# Fitting an antibody Fv to a Bacillaceae DUF2577 domain-containing protein

A surface that mixes charged, polar and oily groups poses a problem for any binder, which must cover the oily parts while replacing the water it strips from the rest. The site on this DUF2577 domain-containing protein from Bacillaceae was such a surface. A loop bearing aspartates, an asparagine and a phenylalanine lay beside strands carrying isoleucines, a glutamine and a tyrosine.

Target sequence: MSRLEGNGASRFIQLMQQHGHNKDIDIIVGTITAAPPDIKLRLPGDNFDLDKDDVIVADKVAQELAEGDAVIVLIANNEQQYYIIDKAVTY

Starting antibody Fv: VH: QVQLKESGPDLVQPSQTLSLTCTVSGFSVTDQAVHWVRQPPGKGLEWVGTLYSYGATLYNSALKSRLSISRDTSKNQVFLKLSSLETEDTAMYYCTRGLEGESLVHVFGYWGQGTSVTVSS VL: DIQMTQTTSSLSASLGDRVTFSCRASQDIDKYLNWYQQKPDGTVKLLIFYASSLHSGVPSRFSGSGSGTDYSLTIANLEQEDFATYFCQQDSSRQLTFGSGTKLEIK

Here is the predicted structure of the unmutated complex.
């Protein structure tokens, strides 16, 4: 909880301000199926992975990602781009 | 009872934008993905695109530059817009739903009856 | 993109026959292969998913098999309603693709 209010929350707000307020953005939790640099991301329901051409990873977490990690993904539907902004935990 | 029904114009002119509606019942568009598939006369089936339950889209790369798929969750409707129409876009257009469960989103388990669209001057 | 090949465009058969439809993928699709039936009036329904799993409500005379790049759909004891066109489709890659279809005609 306190970590979400710290670096993660601050970066999320900055990303929203940078991209403006009139974009459609969706949020989902995905799974890392291969670590960077040849990163692969699985979205719920798919039989295939997204790869490095589909994703942009927040610099802070890029070297911390491992296979099996749950990650918070922002989806910019107009541009078909997937932004991995941090690891996810649920309790 | 899962049902999907396509509606829209049956005749449109080249260079115009096609607008189709898929009205669904028996499930929410926020719970299950909805897909568009088309079939030109006398030809096979072609996947057009997918609108995931969480709002993301996936498009056939050949159509991507002219294609927009969206929804109105309060009306339980999914929309297809295809701009800069060509005669080759003449087809039967279907909306479909995947199966429930892991790895089954792109198994087209439920189909509408389809709606015929002719692109002609 | 993964090309799905159904080499045979049409088959002829009689009521009560057993027929087999073939579908080949241009690369390994790991059984992410689905079969659909399209009736002459244009209605489409799912028959088989994941190569061999029978969809709910589909008669047991339909079966699917295969792995890797080669897949088959078999209909035993053909009935009048089975004369239709059959399509395979892969959901192994992000560009979903169908085969060109095989029409089953009455002999």
């Amino acid at each position: 909880m306190s970590r979400l209010e710290g670096n993660g929350a601050s970066r999320f707000i900055q990303l929203m301000q940078q991209h403006g307020h009139n974009k459609d953005i969706d949020i989902i939790v995905g799974t890392i199926t291969a670590a960077p640099p040849d990163i692969k991301l699985r979205l719920p329901g798919d039989n295939f992975d997204l790869d490095k051409d589909d994703v942009i990873v927040a610099d802070k977490v890029a070297q911390e990602l491992a296979e099996g990690d749950a990650v918070i993904v922002l989806i910019a539907n107009n541009e078909q781009q997937y932004y991995i902004i941090d690891k996810a935990v649920t309790y | 009872q899962v049902q999907l029904k396509e509606s829209g114009p049956d005749l449109v002119q080249p260079s115009q934008t096609l607008s189709l509606t898929c009205t669904v019942s028996g499930f929410s568009v926020t719970d299950q993905a909805v897909h568009w598939v088309r079939q030109p006369p006398g030809k096979g089936l072609e996947w057009v695109g997918t609108l995931y339950s969480y709002g993301a889209t996936l498009y056939n790369s050949a159509l991507k530059s002219r294609l927009s798929i969206s929804r109105d969750t309060s009306k339980n409707q999914v929309f297809l817009k295809l701009s800069s129409l060509e005669t080759e876009d003449t087809a039967m257009y279907y909306c479909t739903r995947g199966l429930e469960g892991e790895s089954l989103v792109h198994v087209f388990g439920y189909w509408g009856q389809g709606t015929s669209v002719t692109v002609s001057s | 993109d993964i090309q799905m090949t159904q080499t045979t465009s049409s088959l002829s058969a009689s009521l009560g026959d057993r027929v087999t439809f073939s579908c080949r993928a241009s690369q390994d699709i790991d059984k992410y292969l689905n079969w659909y039936q399209q009736k002459p009036d244009g209605t489409v329904k799912l028959l088989i998913f994941y190569a061999s799993s029978l969809h709910s409500g589909v008669p047991s005379r339909f079966s699917g098999s295969g792995s890797g790049t080669d897949y088959s759909l078999t209909i035993a004891n053909l009935e009048q309603e089975d004369f239709a066109t059959y399509f395979c489709q892969q959901d192994s890659s992000r560009q979903l693709t169908f085969g060109s279809g095989t029409k089953l005609e009455i002999k």

All structures and binding outcomes here were computed, and none was measured. Numbering is sequential along each chain and follows no antibody scheme. Binder residues carry VH or VL, and unlabelled residues belong to the target. Each round applied several swaps to the parent, the best design up to that point.

## Round 1: VH Y54R and VH A56F

Both swaps fell in CDR-H2, where VH Y54 lay against I28, L43 and I75, and VH A56 also touched I75. The pair was expected to weaken binding greatly.

The variant could not be placed reliably on the target, so its contacts were unknown. A charge facing the hydrophobic patch, or crowding by a ring in place of a methyl group, could have been responsible.

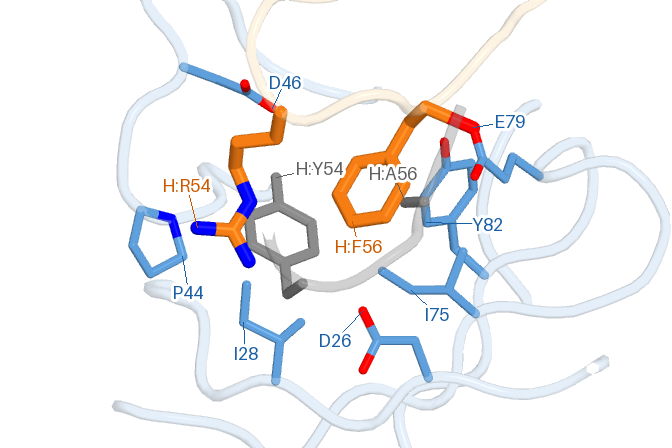
VH Y54R and VH A56F near I28, I75 and Y82, with old side chains gray, new ones orange and target residues blue. In every panel, a dashed line is a polar contact in that particular model; the description keeps to bonds found in a majority of the models.

## Round 2: VH T57R, VL S93M and VL R94Y

VH T57 in CDR-H2 hydrogen-bonded to Q80. In CDR-L3, VL S93 grazed F48, while VL R94 rested on F48 and formed a salt bridge with D54. In the model, the variant behaved as a binder roughly equivalent to the parent, which was retained.

VH R57 bonded to N77 and, through its backbone, to Y82. VL Y94 still covered F48 and bonded to Q80, while VL M93 stayed peripheral. The new hydrogen bonds may have offset the lost salt bridge.

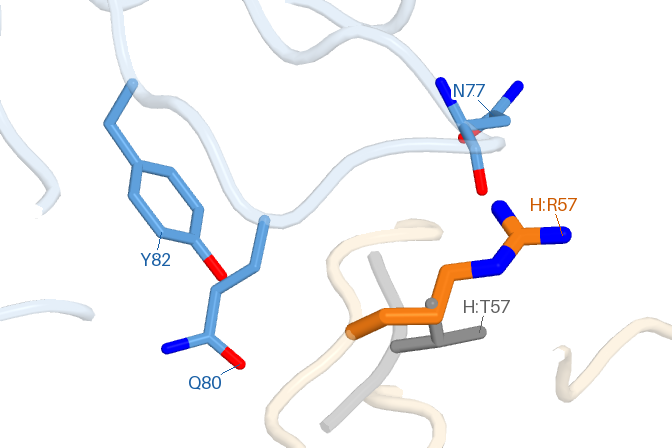
VH T57R beside N77, Q80 and Y82.

## Round 3: VH Y52N and VL R94M

VH Y52 in CDR-H2 leaned on D46 and hydrogen-bonded to it, and VL R94 spanned F48 and D54. By prediction, this variant should have bound far less tightly than the parent.

No dependable complex emerged. Asparagine may have been too short to reach D46, and methionine offered no polar substitute for the salt bridge.

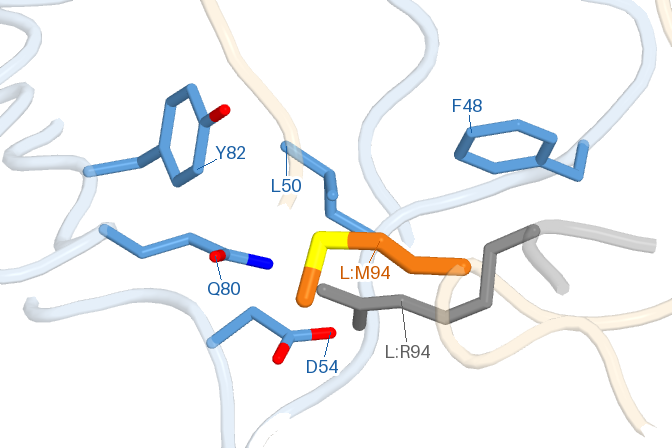
VL R94M among F48, L50 and D54.

## Round 4: VL Y32R and VL R94Y

VL Y32 in CDR-L1 lay against N47, next to the F48 covered by VL R94. With both swaps aboard, the binder's predicted affinity fell sharply.

The binding geometry was unresolved. Because VL R94Y had been tolerated in round 2, suspicion fell on the loss of the ring beside N47, although the accompanying swaps in that round might have masked a cost.

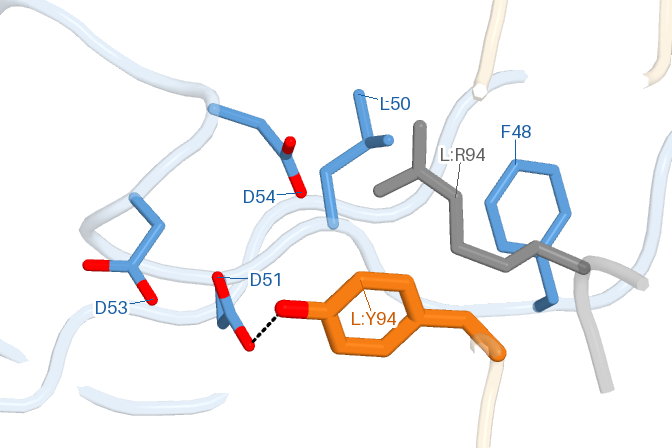
VL R94Y near F48, D51, D53 and D54.

## Round 5: VH L104T, VL D91A and VL S93M

VH L104 in CDR-H3 only brushed G45, as VL S93 did F48, whereas VL D91 in CDR-L3 held N47 through backbone and side-chain hydrogen bonds. These swaps were expected to weaken binding severely.

The model settled on no clear arrangement. Alanine lacks a hydrogen-bonding side chain, which made VL D91A a plausible but unproven cause.

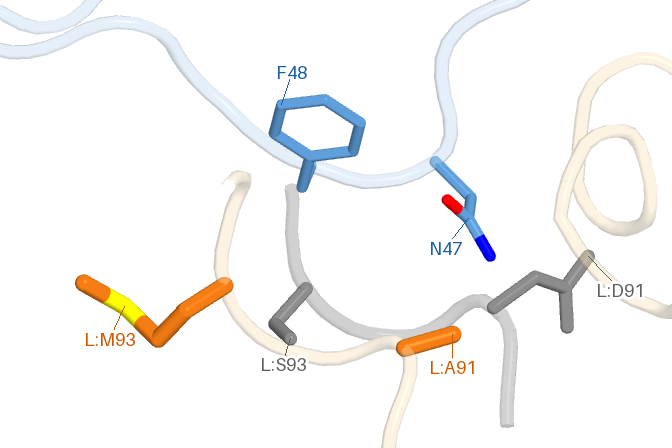
VL D91A and VL S93M beside N47 and F48.

## Round 6: VH T57G and VH Y59L

VH T57 bonded to Q80, which its CDR-H2 neighbour VH Y59 scarcely reached. The modelled variant behaved much like the parent and was not carried forward.

The VH G57 backbone bonded to Y82, and VH L59 settled against Q80, while VH Y54 lost touch with L43. As in round 2, the threonine seemed replaceable, perhaps because the backbone could bond to the target without it.

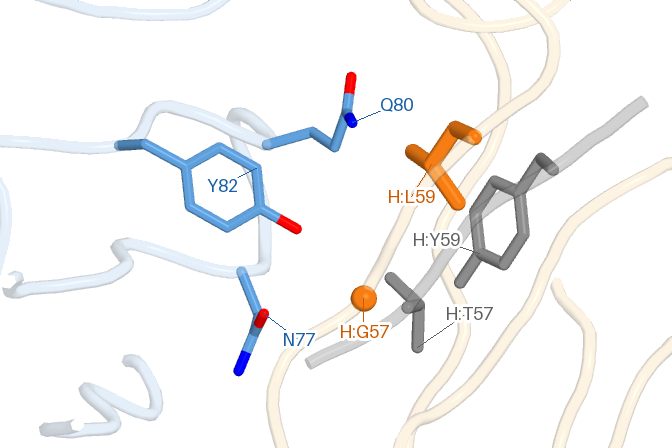
VH T57G and VH Y59L near N77, Q80 and Y82.

## Round 7: VH A56S, VH S103E and VH H106E

VH A56 touched I75. In CDR-H3, VH S103 hydrogen-bonded to N47 and VH H106 lay against F48. The variant was predicted to bind much less tightly than the parent.

Its contacts could not be assigned. The likeliest inference was that new carboxylates were repelled by a loop already bearing D46 and D49.

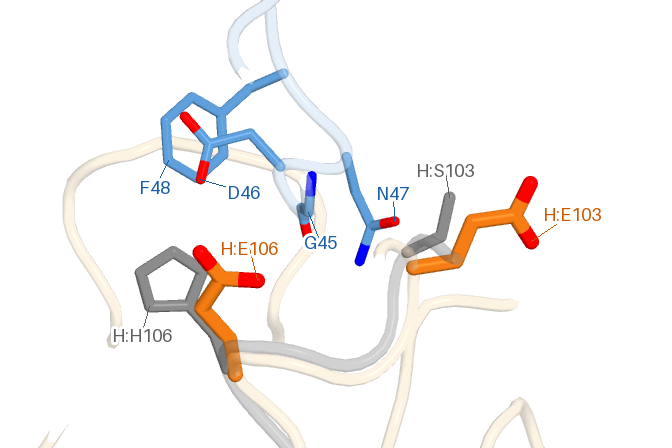
VH S103E and VH H106E laid onto the parent's pose near D46, N47 and F48.

## Round 8: VH Y54N, VH G55Q and VL R94S

VH Y54 covered the hydrophobic patch, VH G55 skimmed D26 and N77, and VL R94 engaged F48 and D54. When the binder carried these swaps, its computed affinity dropped steeply.

No trustworthy placement was found. Shortening the tyrosine and arginine probably uncovered nonpolar surface, and replacing glycine may have strained CDR-H2.

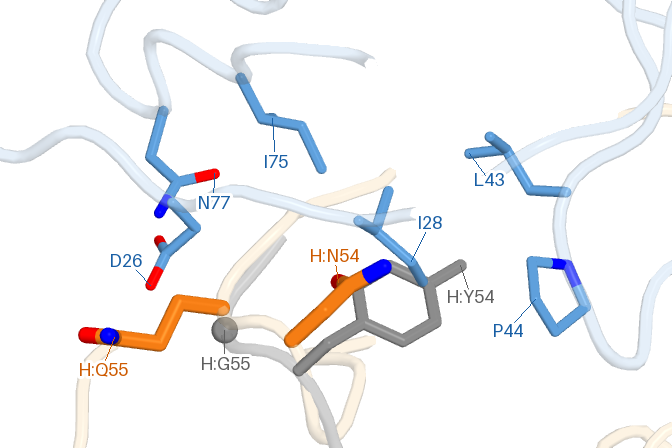
VH Y54N and VH G55Q superimposed on the parent's pose near D26, I28, I75 and N77.

## Round 9: VH Y54N, VH Y59F and VL S93Q

VH Y54 sat on I28, L43 and I75, while VH Y59 and VL S93 made glancing contact with Q80 and F48, respectively. The combination was expected to weaken binding greatly.

Again the geometry was uncertain. Every variant so far lacking VH Y54 had fared badly, suggesting that the patch needed its ring, though it was never swapped alone.

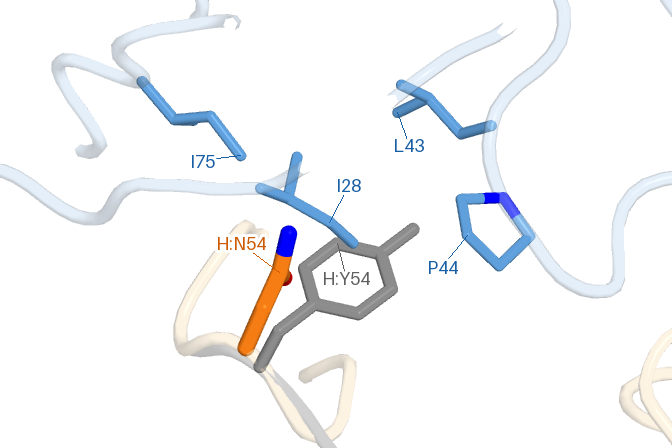
VH Y54N overlaid on the parent's pose among I28, L43, P44 and I75.

## Round 10: VH A33F and VH Y52K

VH A33 in CDR-H1 had no lasting target contact, and VH Y52 hydrogen-bonded to D46. In the model, the variant behaved as a greatly improved binder, and it became the parent.

VH K52 formed a salt bridge with D46, and VH F33 lightly touched P44 and D46. VH Y54 gained contact with P44 and a hydrogen bond to its backbone, while the VH S103 side chain released N47. Pairing the aspartate with a positive charge probably helped, but the added ring may have contributed too.

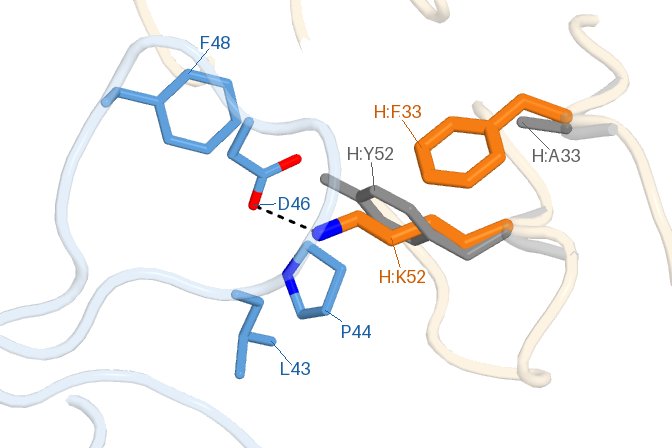
VH Y52K and VH A33F near P44, D46 and F48.

## Round 11: VH K52Y and VH E102G

VH K52 paired with D46, and VH E102 in CDR-H3 bonded to the backbone of G45. By prediction, this variant should have bound less tightly than the new parent, so it was set aside.

The restored tyrosine hydrogen-bonded to D46 again, and VH G102 hardly reached G45. The result fitted a preference for lysine opposite D46, although the lost bond to G45 could also have explained it.

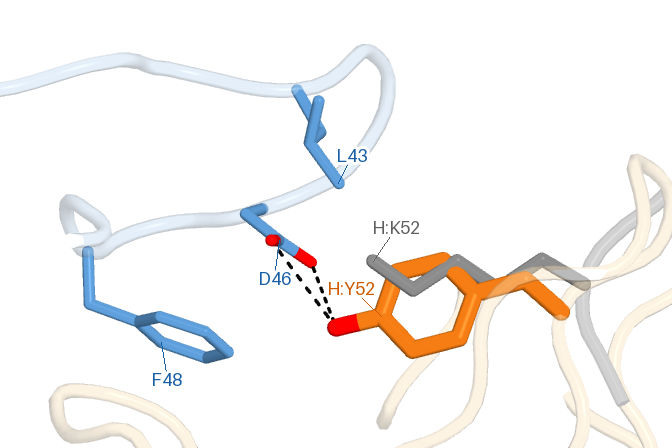
VH K52Y beside L43, D46 and F48.

## Round 12: VH A56N, VH V105R and VL S92L

VH A56 touched I75, VH V105 in CDR-H3 rested on G45, and VL S92 in CDR-L3 skirted N47 and F48. With these swaps, the binder's predicted affinity rose, and the variant became the parent.

VH N56 kept the I75 contact, lay against Y82 and hydrogen-bonded to N77 and Y82. VH R105 and VL L92 repeated their predecessors' contacts, and VH F33 settled onto G45. The amide, able to both donate and accept hydrogen bonds, offered the most evident explanation, but was not tested alone.

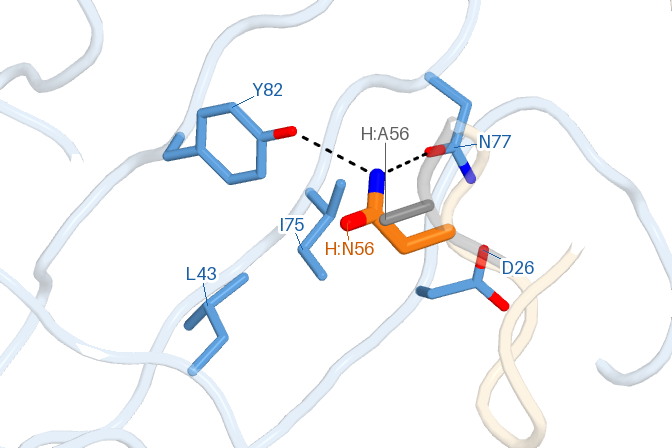
VH A56N among I75, N77 and Y82.

## Round 13: VH N56S and VL R94W

VH N56 linked I75, N77 and Y82, and VL R94 bridged F48 and D54. The swaps were expected to weaken binding greatly, and the parent stood.

VH S56 retained I75 and Y82 but lost N77, as did the backbones of VH G55 and VH T57. VL W94 covered F48 without pairing with D54. Since much of the packing survived, the missing polar links were the likely cost.

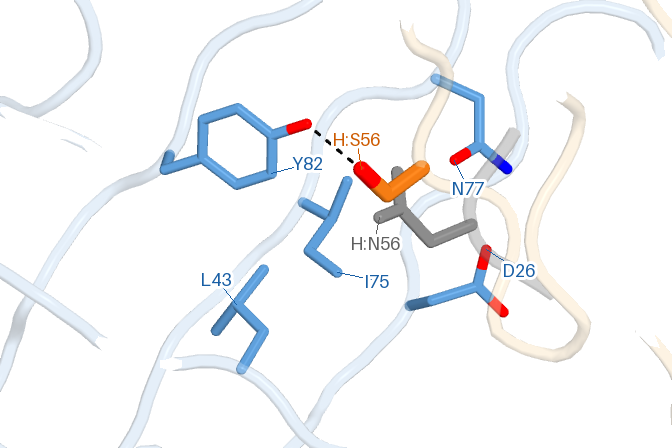
VH N56S near I75, N77 and Y82.

## Round 14: VH Y54L, VH T57L and VH R105Y

VH Y54 covered I28, L43, P44 and I75, VH T57 bonded to N77 and Q80, and VH R105 lay on G45. The modelled variant behaved as a severely compromised binder relative to the parent.

VH L54 reached only I28 within the patch and lost the bond to P44. Its backbone bonded to N77, but VH G55, VH N56 and VH L57 did not. VH L57 stayed against Q80, and VH Y105 merely grazed G45. Leucine apparently could not replace the ring and hydroxyl, though the other swaps may have shared the blame.

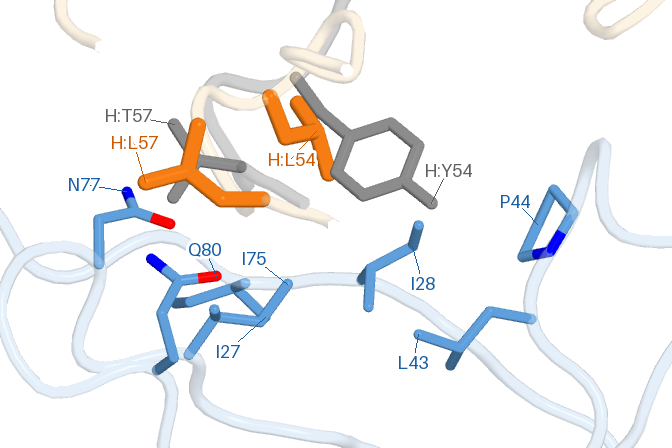
VH Y54L and VH T57L near I28, P44, N77 and Q80.

## Round 15: VH F33V, VH K52F and VL R94Y

VH F33 rested on G45, VH K52 paired with D46, and VL R94 met F48 and D54. The variant was predicted to bind far less tightly than the parent.

No reliable structure resulted. Removing the positive partners of both aspartates was a plausible cause, perhaps compounded by the smaller side chain facing G45.

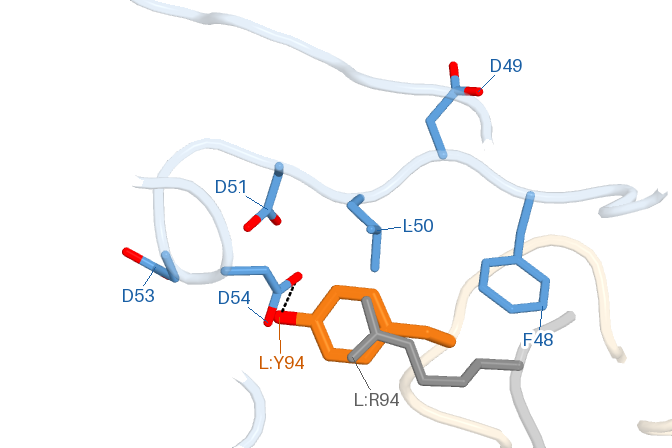
VL R94Y beside F48, D49 and D54.

## The resulting design

The best design came from round 12 and was predicted to bind far better than the start. It carried VH A33F, VH Y52K, VH A56N, VH V105R and VL S92L.

Final sequence: VH: QVQLKESGPDLVQPSQTLSLTCTVSGFSVTDQFVHWVRQPPGKGLEWVGTLKSYGNTLYNSALKSRLSISRDTSKNQVFLKLSSLETEDTAMYYCTRGLEGESLRHVFGYWGQGTSVTVSS VL: DIQMTQTTSSLSASLGDRVTFSCRASQDIDKYLNWYQQKPDGTVKLLIFYASSLHSGVPSRFSGSGSGTDYSLTIANLEQEDFATYFCQQDLSRQLTFGSGTKLEIK

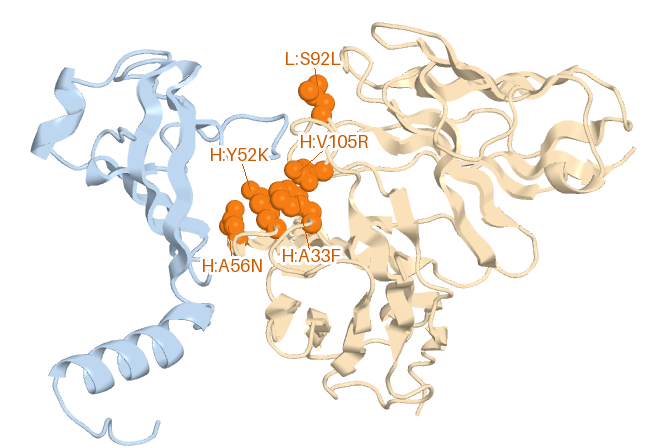
The whole final complex, with the target pale blue, the binder pale orange and side chains that differ from the start as orange spheres.

## What this target wanted from a binder

The predictions favored an interface centred on CDR-H2, with a positive charge at VH 52 facing D46, tyrosine at VH 54 across the hydrophobic patch, and a compact amide at VH 56 reaching N77 and Y82. They also favored designs that kept VL Y32 and VL D91 around N47, and VL R94 across F48 and D54, although tyrosine served there in one combination. A ring at VH 33 and glutamate at VH 102 accompanied the best results, while VH 57 tolerated very different side chains.

Because swaps always came in groups, these preferences remained inferences. The changes to avoid, on the predictions, were shrinking or charging VH 54, adding carboxylates at VH 103 and VH 106 beside the acidic loop, and giving up polar links to D46, N77 or D54 without compensation.